Computational redesign of a minibinder against a Streptomyces family I36 peptidase inhibitor protein

The surface covered by the binder is an edge of the target built from one exposed strand and a neighbouring loop. It mixes aromatic, aliphatic and positively charged side chains with stretches of open backbone that can take hydrogen bonds. The target is a peptidase inhibitor family I36 protein from Streptomyces, and the binder is a helical minibinder of 69 residues. Nothing here was tested in the laboratory: the structures and the effects of every change are outputs of a structure prediction model.

Target sequence: MTVSMALAAVLTGSAPVQAARPDLSFSGSDCPAQSLCLFRDPHFTGGGIAVKAGAEIADLGYYGFNDQMSSWSNDSGVVCIWWVHGLRQGDYHDMRRGYRVNVLPNEDNTASAVACYI

Starting design: QSLREKFYNAFKEEAKSMLKAKNVTAKDIKQNAVYYAEYLLGSKAEEIVEEIEEMDPEDYKEEMKKFVQ

The predicted pose of the binder on its target:
Amino acid sequence: MTVSMALAAVLTGSAPVQAARPDLSFSGSDCPAQSLCLFRDPHFTGGGIAVKAGAEIADLGYYGFNDQMSSWSNDSGVVCIWWVHGLRQGDYHDMRRGYRVNVLPNEDNTASAVACYI
Amino acid sequence: QSLREKFYNAFKEEAKSMLKAKNVTAKDIKQNAVYYAEYLLGSKAEEIVEEIEEMDPEDYKEEMKKFVQ
């Protein structure tokens, strides 16, 4: 079966999704290779959203993921940043290359935007 | 209460939780200790972060096991 949520959307006729491809989602701890992964639960679990180097999600609410990040891992090869408000507004935090981190109780449960920089 | 005590008292429950989790490595525990120290102490974290970063991850994990019981 084809992965209708995928990748080659131009060839598979995938449905338009909220500015990002459905294949950015993952389940459990299955963070795709060479990605920044935002996890719903602590300890790098719970599924979430994968982001590649050079990519940006200006509003995590677009994927039903606003204020849901409880941990992250950054194997994208570049530094990434997350913000407490959408459109890269408000307090922000560096996501260092090669780190996996449980977000802190206060500010870290408020992630609303993320960007990875080449 | 020293800065070291302040940090480790604040990190204790997270360390305990991470030590119980099956998908958390010794490297993760060490990196999260650095992250918590920088969060809690800001610019004053430098000495503690250096201490943590100098330790082998498995040695740091063993220290955390002793610390949290």
């Amino acid at each position: 079966m084809t992965v209708s949520m995928a990748l080659a959307a131009v060839l598979t006729g995938s449905a338009p999704v909220q500015a990002a491809r459905p294949d950015l989602s993952f389940s459990g701890s299955d963070c795709p290779a060479q990605s920044l992964c935002l996890f719903r639960d602590p300890h790098f679990t719970g599924g979430g959203i994968a982001v590649k180097a050079g990519a940006e999600i200006a509003d995590l609410g677009y994927y039903g993921f606003n204020d849901q990040m409880s941990s992250w891992s950054n194997d994208s090869g570049v530094v990434c940043i997350w913000w407490v408000h959408g459109l890269r507004q408000g307090d922000y935090h560096d996501m260092r290359r090669g780190y996996r981190v449980n977000v802190l109780p206060n500010e870290d449960n408020t992630a609303s935007a993320v960007a990875c920089y080449i | 209460q020293s800065l070291r005590e302040k940090f480790y008292n604040a990190f204790k429950e997270e360390a305990k939780s991470m030590l119980k989790a099956k998908n958390v490595t010794a490297k993760d525990i060490k990196q999260n200790a650095v992250y918590y120290a920088e969060y809690l102490l800001g610019s004053k974290a430098e000495e503690i972060v250096e201490e943590i970063e100098e330790m082998d991850p498995e040695d740091y994990k063993e220290e955390m096991k002793k610390f949290v019981q």

In the starting model, the second helix of the binder does most of the work. Its Asp28 forms a salt bridge with the target's Arg100, Gln31 and Asn32 hydrogen-bond to the strand backbone, and Tyr35, Tyr36 and Tyr39 lie against the target's Leu104. Glu38 pairs with the target's Arg96. From the first helix, Glu14 reaches the target's Asn102 and Ser17 reaches His43, while the loop residues Ala21, Asn23 and Val24 sit around that same histidine. Each candidate below adds one or two substitutions to the working design, which is replaced only when a candidate is predicted to be better.

The first candidate carries E14Y/E38F, and it comes out behind in the prediction. Glu14, in the first helix, hydrogen-bonds to the target's Asn102 and rests against it; Glu38, in the second, forms the salt bridge with Arg96. The model does not place the altered binder reliably, so no new contacts can be read. Both substitutions exchange a negative charge for an aromatic ring, which probably costs the polar contacts, but the pair cannot be separated.

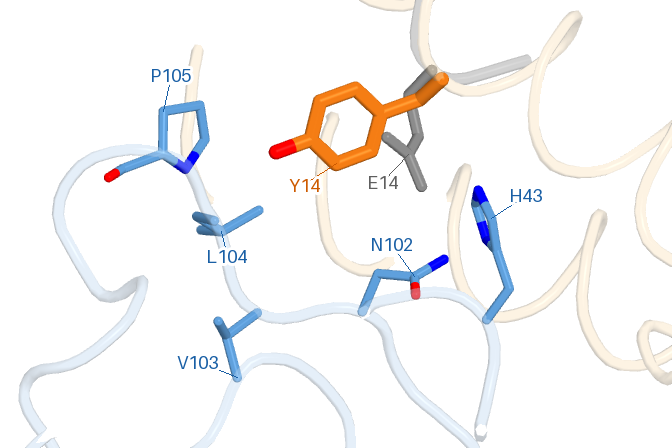
Close-up of E14Y, with the old side chain in gray, the new one in orange and target residues, including Asn102 and Leu104, in blue. Dashes in these pictures mark polar contacts in a single prediction; some don't hold up in repeat predictions, and the text doesn't count them.

The next candidate, N32D/Y35R, is predicted to be strongly harmful. In the working design, Asn32 hydrogen-bonds to the backbone of the target's Arg100 and Asn102 and touches Val101, while Tyr35 lies on Val101 and Leu104. No dependable arrangement is predicted for the variant. A likely factor is the placing of charge beside a largely nonpolar patch, although the share of each substitution is unknown.

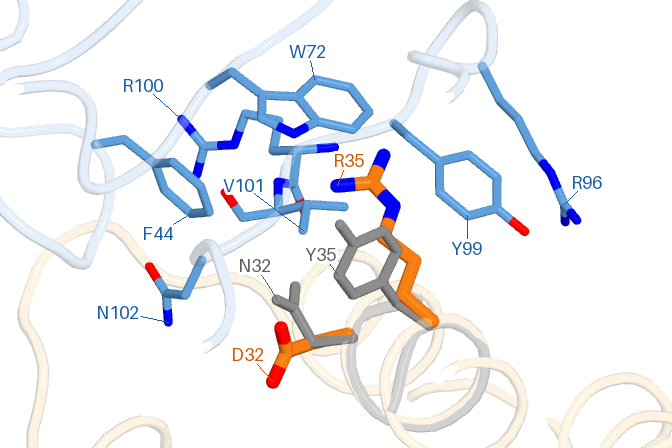
Close-up of N32D and Y35R laid onto the earlier design's pose, with target residues including Arg100, Val101 and Asn102.

With S17T/Q31M, the modelled interface deteriorates. Ser17 hydrogen-bonds to the target's His43, and Gln31 both hydrogen-bonds to the backbone of Gly98 and Arg100 and covers Tyr99. The new positions are not modelled with confidence. Methionine cannot replace the hydrogen bonds of the glutamine amide, which may explain the loss, though the threonine changes at the same time.

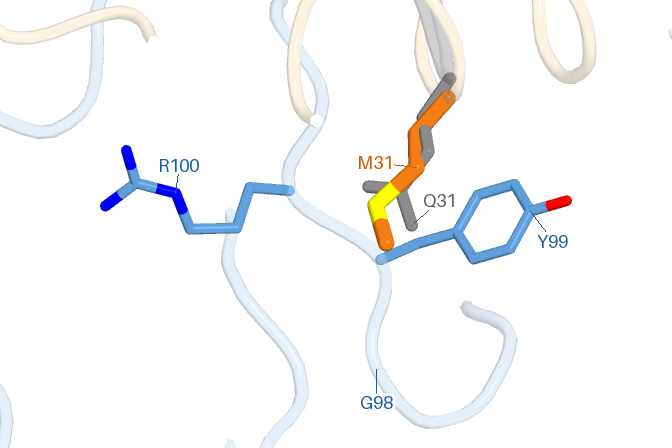
Close-up of Q31M, with the target's Gly98, Tyr99 and Arg100.

The single substitution E38M falls far behind the working design in the prediction. Glu38 supplies the salt bridge to the target's Arg96, and the variant has no trustworthy pose from which to read a replacement. Methionine carries no charge, so losing this pairing is a plausible cause, at least with the rest of the design as it stands.

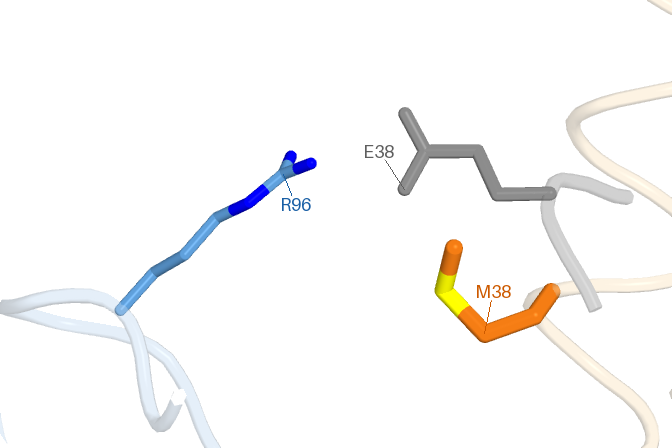
Close-up of E38M laid onto the earlier design's pose, with the target's Arg96.

K27S/N32S also comes out behind. Lys27 makes only slight contact with the target's Gly98, whereas Asn32 holds the backbone of Arg100 and Asn102 and lies against Val101. The model again leaves the new contacts unresolved. Serine is smaller than asparagine and may fill position 32 less well, but the change at position 27 is not tested separately.

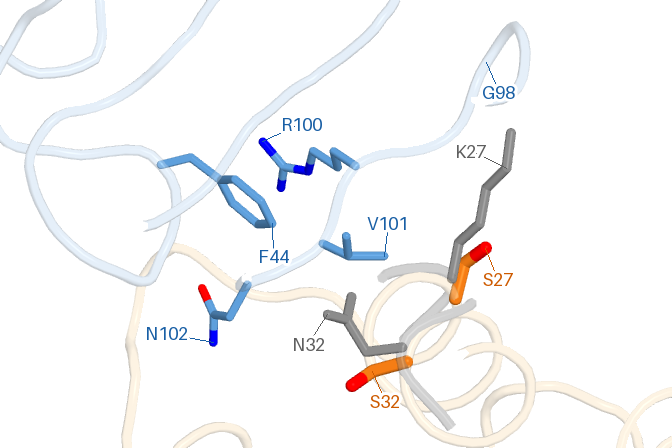
Close-up of K27S and N32S, with target residues including Gly98, Arg100 and Asn102.

D28E, tried alone, is predicted to be severely harmful. Asp28 forms a salt bridge with the target's Arg100 and touches both that residue and Phe44. Glutamate keeps the negative charge, yet the model finds no secure position for the variant. Since the charge is unchanged, the extra length of the side chain is the probable difficulty.

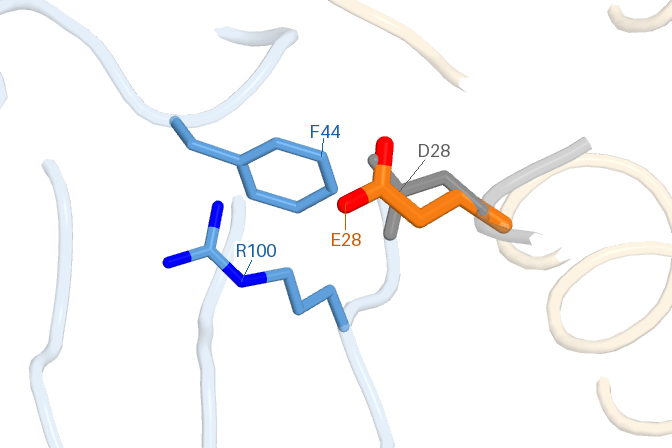
Close-up of D28E, with the target's Phe44 and Arg100.

N32Q comes out ahead in the prediction and becomes the working design. Asn32 hydrogen-bonds to the backbone of the target's Arg100 and Asn102 and covers Val101. Gln32 keeps the bond to the backbone of Asn102 and the contact with Val101, gives up the bond at Arg100, and now lies against Asn102 as well; Glu14 no longer does. The longer side chain retains its amide while offering more surface, which may account for the gain.

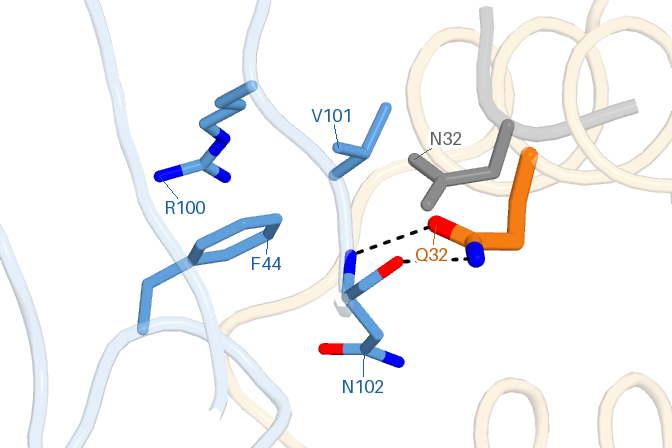
Close-up of N32Q, with the target's Phe44, Arg100, Val101 and Asn102.

S17G/Y36H leaves the prediction about level, so the working design stays as it is. Ser17 loses its hydrogen bond to the target's His43, because glycine has no side chain to offer one, and only a faint contact remains. At position 36, histidine rests on Leu104 just as tyrosine does. A hydrogen bond from the binder's Tyr39 to the target's Asn106 also appears, and might offset the loss at position 17.

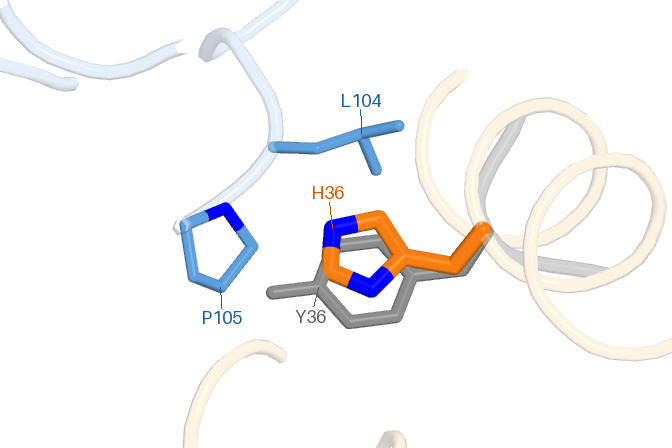
Close-up of Y36H, with the target's Leu104 and Pro105.

With E38Y/Y39K, the modelled interface improves, and both substitutions are carried forward. Tyr38 makes no lasting contact, so the salt bridge from Glu38 to the target's Arg96 is gone. Tyr39 had lain against Leu104 and Asn106; Lys39 still covers Leu104, hydrogen-bonds to His93 and forms a salt bridge with Glu107. The new pairing of opposite charges may outweigh the one given up, although the two substitutions arrive together.

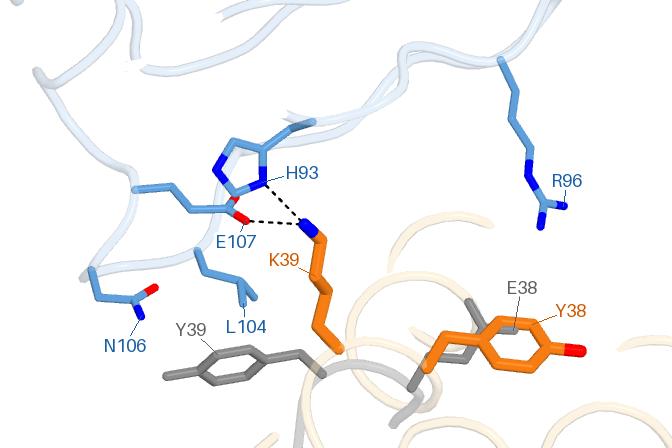
Close-up of E38Y and Y39K, with target residues including His93, Arg96 and Glu107.

V24I/Y36T is predicted to be helpful, and it too enters the working design. Val24 touches only the target's His43, while the larger Ile24 touches Phe44 as well. Thr36 stays on Leu104, as Tyr36 did. Elsewhere, Gln31 gains a hydrogen bond to the backbone of Gly98, but Met18 leaves His43, Asn23 loses a hydrogen bond to the target's Ser29, and Tyr35 leaves Val103. Greater nonpolar coverage by isoleucine is one possible reason, but the pair is not resolved.

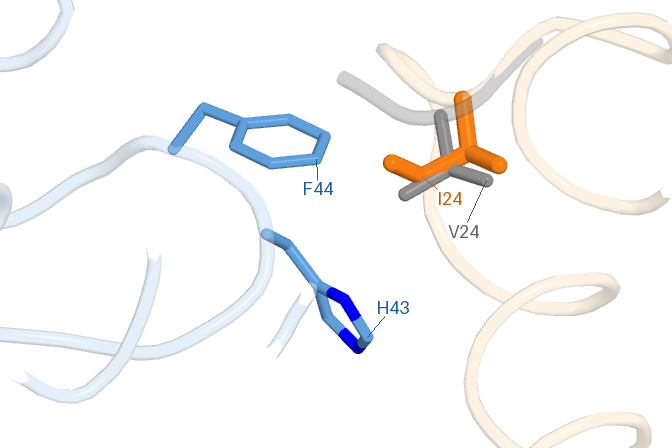
Close-up of V24I, with the target's His43 and Phe44.

Q31Y comes out behind in the prediction. Gln31 hydrogen-bonds to the backbone of the target's Gly98 and Arg100 and lies on Tyr99. Tyr31 keeps the contact with Tyr99 but makes neither hydrogen bond. Aromatic contact alone apparently does not make up for the missing amide.

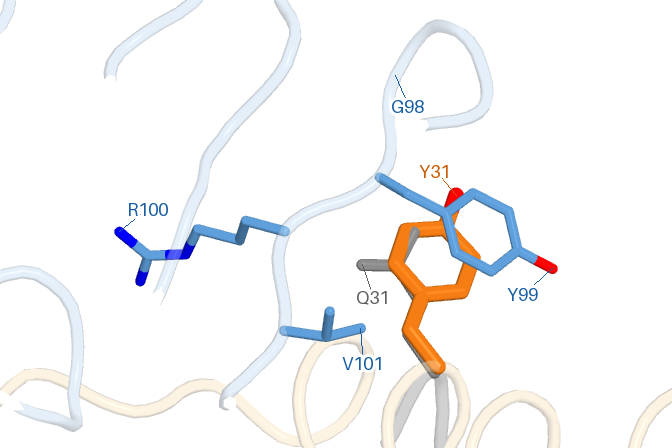
Close-up of Q31Y, with the target's Gly98, Tyr99, Arg100 and Val101.

For Q32T/K39Y, the modelled interface deteriorates. Thr32 reproduces the listed contacts of Gln32: it touches Val101 and Asn102 and hydrogen-bonds to the backbone of Asn102. Tyr39 touches His93 and Leu104 but loses the hydrogen bond to His93 and the salt bridge with Glu107. Tyr35 shifts from Leu104 to Trp72 and hydrogen-bonds to Trp82, and Val34 meets Tyr99, while Glu14 and Gln31 lose hydrogen bonds to Asn102 and to the backbone of Gly98. The missing positive charge at position 39 is a likely contributor, not an isolated cause.

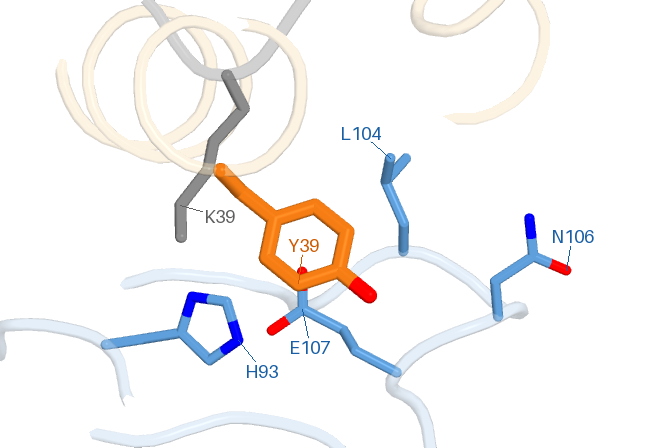
Close-up of K39Y, with the target's His93, Leu104, Asn106 and Glu107.

S17N/D28N is predicted to be harmless, and the working design does not change. Asn17 only grazes the target's His43, where Ser17 hydrogen-bonds to it. Asn28 has slight contact with Phe44 and Arg100 and no salt bridge, and Asn23 loses its backbone hydrogen bond to Arg100. Val34 gains contact with Tyr99, but the contacts do not clearly explain why so many losses cost so little.

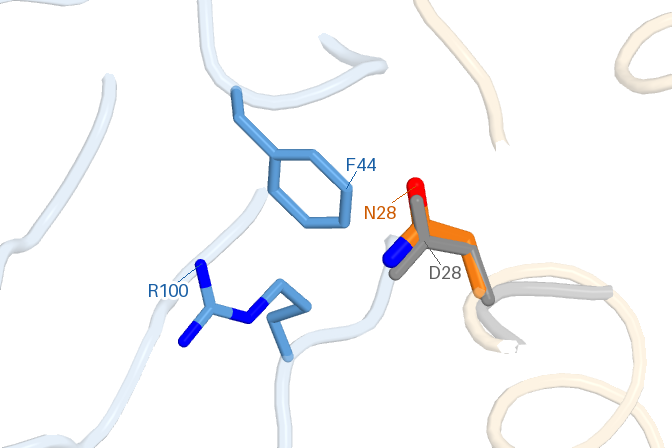
Close-up of D28N, with the target's Phe44 and Arg100.

D28Q, by contrast in size but not in charge with the asparagine just described, falls far behind. Gln28 touches the target's Phe44 and Arg100 but cannot form the salt bridge made by Asp28, and the backbone hydrogen bond from Asn23 to Arg100 disappears. Asparagine loses the same two interactions without a predicted penalty, so charge alone is not a sufficient reason. Glutamine and glutamate are both longer than aspartate, and length may be what this site resists.

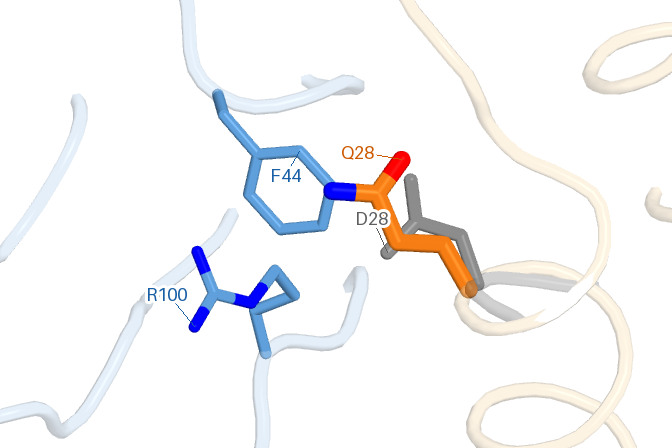
Close-up of D28Q, with the target's Phe44 and Arg100.

K39Q comes out behind in the prediction. Gln39 keeps the hydrogen bond to the target's His93 and the contact with Leu104, but it loses both the salt bridge to Glu107 and the contact with that residue. As a single substitution, it gives the clearest sign that the positive charge of Lys39 matters.

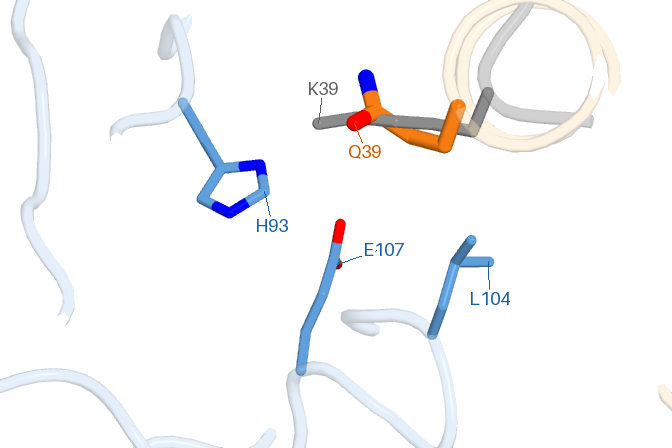
Close-up of K39Q, with the target's His93, Leu104 and Glu107.

D28I/V34E is predicted to be gravely harmful. Ile28 touches the target's Phe44 and Arg100 but offers no charge to the arginine. Val34 barely meets Tyr99, whereas Glu34 hydrogen-bonds to it. That gain is accompanied by the loss of Ala21's contact with His43 and of Asn23's backbone hydrogen bond to Arg100. A bulky nonpolar side chain probably suits position 28 poorly, though Glu34 may also contribute.

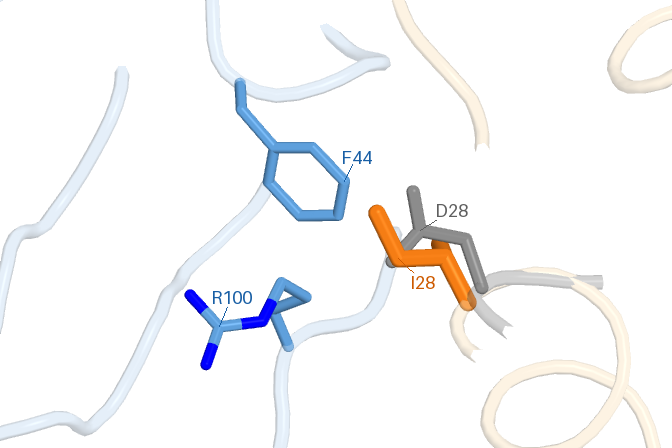
Close-up of D28I, with the target's Phe44 and Arg100.

In the candidate N23H/I24G, the modelled interface deteriorates. Asn23 uses its side chain to hydrogen-bond to the backbone of the target's His43, and its own backbone to bond to Arg100; His23 keeps only the second. Ile24 covers His43 and Phe44, whereas Gly24 has no stable contact. Removing the nonpolar side chain at position 24 is a likely part of the cost, alongside the lost hydrogen bond.

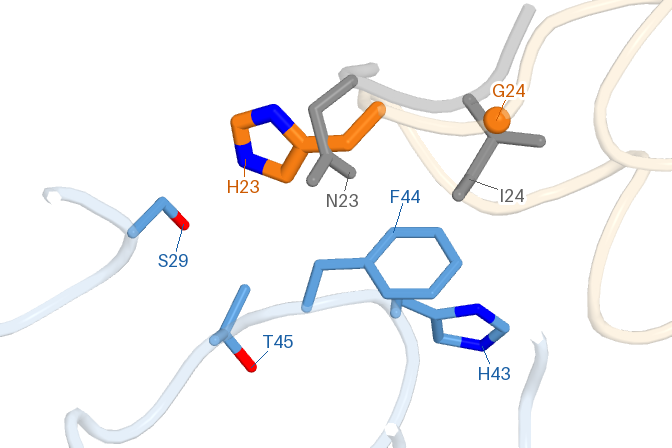
Close-up of N23H and I24G, with target residues including His43 and Phe44.

D28S/Y35I falls far short of the working design in the prediction. Asp28 forms the salt bridge with the target's Arg100, and Tyr35 covers Val101 and Leu104 while hydrogen-bonding to Glu107. The variant's own contacts cannot be read with any certainty. Serine has no charge and isoleucine no hydroxyl, so both polar interactions are probably lost, and the damage cannot be assigned to either one.

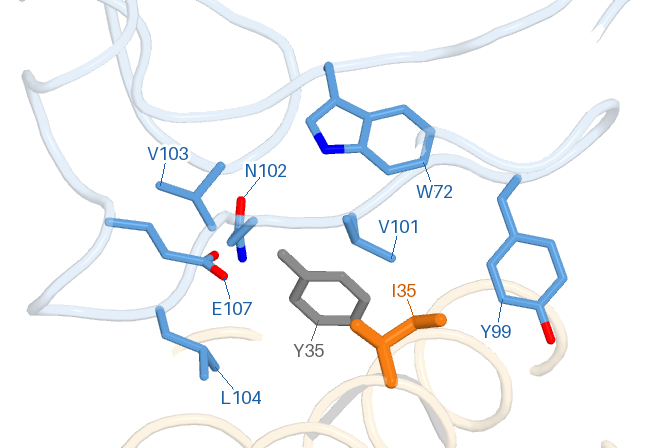
Close-up of Y35I laid onto the earlier design's pose, with target residues including Val101, Leu104 and Glu107.

E14D/E53N comes out behind. Glu14 hydrogen-bonds to the target's Asn102 and lies against it, but Asp14 holds no lasting contact, perhaps because its side chain is shorter. Asn53 loses the faint touch that Glu53 had on Tyr99. Gln31 also loses its hydrogen bonds to the backbone of Gly98 and Arg100, so the effect cannot be pinned to position 14 alone.

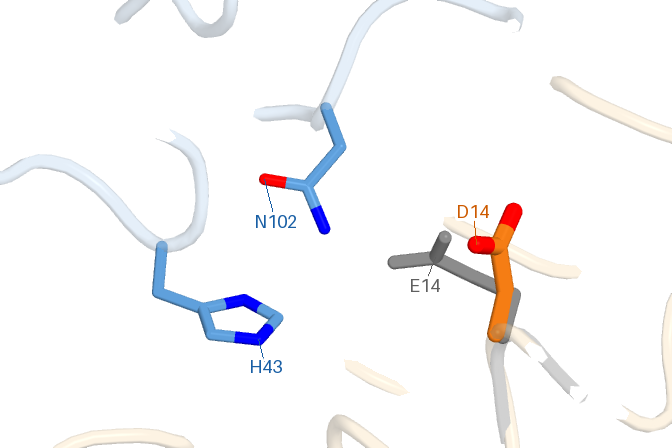
Close-up of E14D, with the target's His43 and Asn102.

The best design overall is therefore the working design that combines N32Q, E38Y/Y39K and V24I/Y36T. It is predicted to be better than the starting design by a large margin, and its modelled interface is well defined.

Final design: QSLREKFYNAFKEEAKSMLKAKNITAKDIKQQAVYTAYKLLGSKAEEIVEEIEEMDPEDYKEEMKKFVQ

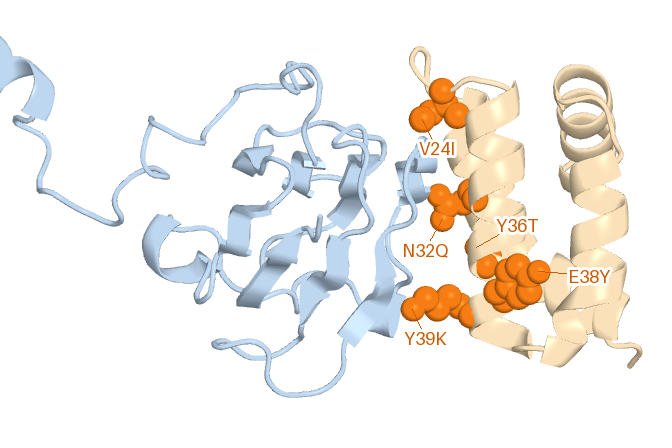
The whole final complex, with the target in pale blue, the binder in pale orange and the side chains that differ from the start shown as orange spheres.

Taken together, the predictions favor a binder whose second helix lines the target's strand with side chains of matched polarity and length. Position 39 calls for a positive charge: lysine meets His93, Leu104 and Glu107, and neutral glutamine alone is worse. Position 31 favors glutamine, which bonds to the strand backbone while covering Tyr99; tyrosine alone fails to replace it. At position 32, glutamine improves on asparagine, and threonine can make similar contacts, though its separate effect is unknown.

Position 28 favors a short polar side chain facing Arg100. Aspartate is the safest choice, asparagine appears tolerable in the one pair tested, and the longer glutamate and glutamine are best avoided. Tyrosine at position 35 supplies both nonpolar contact and a hydrogen bond, and glutamate at position 14 serves Asn102; their replacements all fare worse, but always alongside another substitution. In the loop, Asn23 and a branched nonpolar residue at position 24 suit the surface around His43 and Phe44, with the same reservation.

Other positions appear less demanding. Tyrosine, histidine and threonine at position 36 all keep contact with Leu104, and the hydrogen bond from Ser17 is lost in two pairs without a predicted penalty. Position 38 depends on its surroundings: methionine is harmful in the starting design, yet tyrosine is accepted together with Lys39. The predictions thus advise against trading the polar contacts along the strand for nonpolar bulk, and against lengthening the side chain opposite Arg100.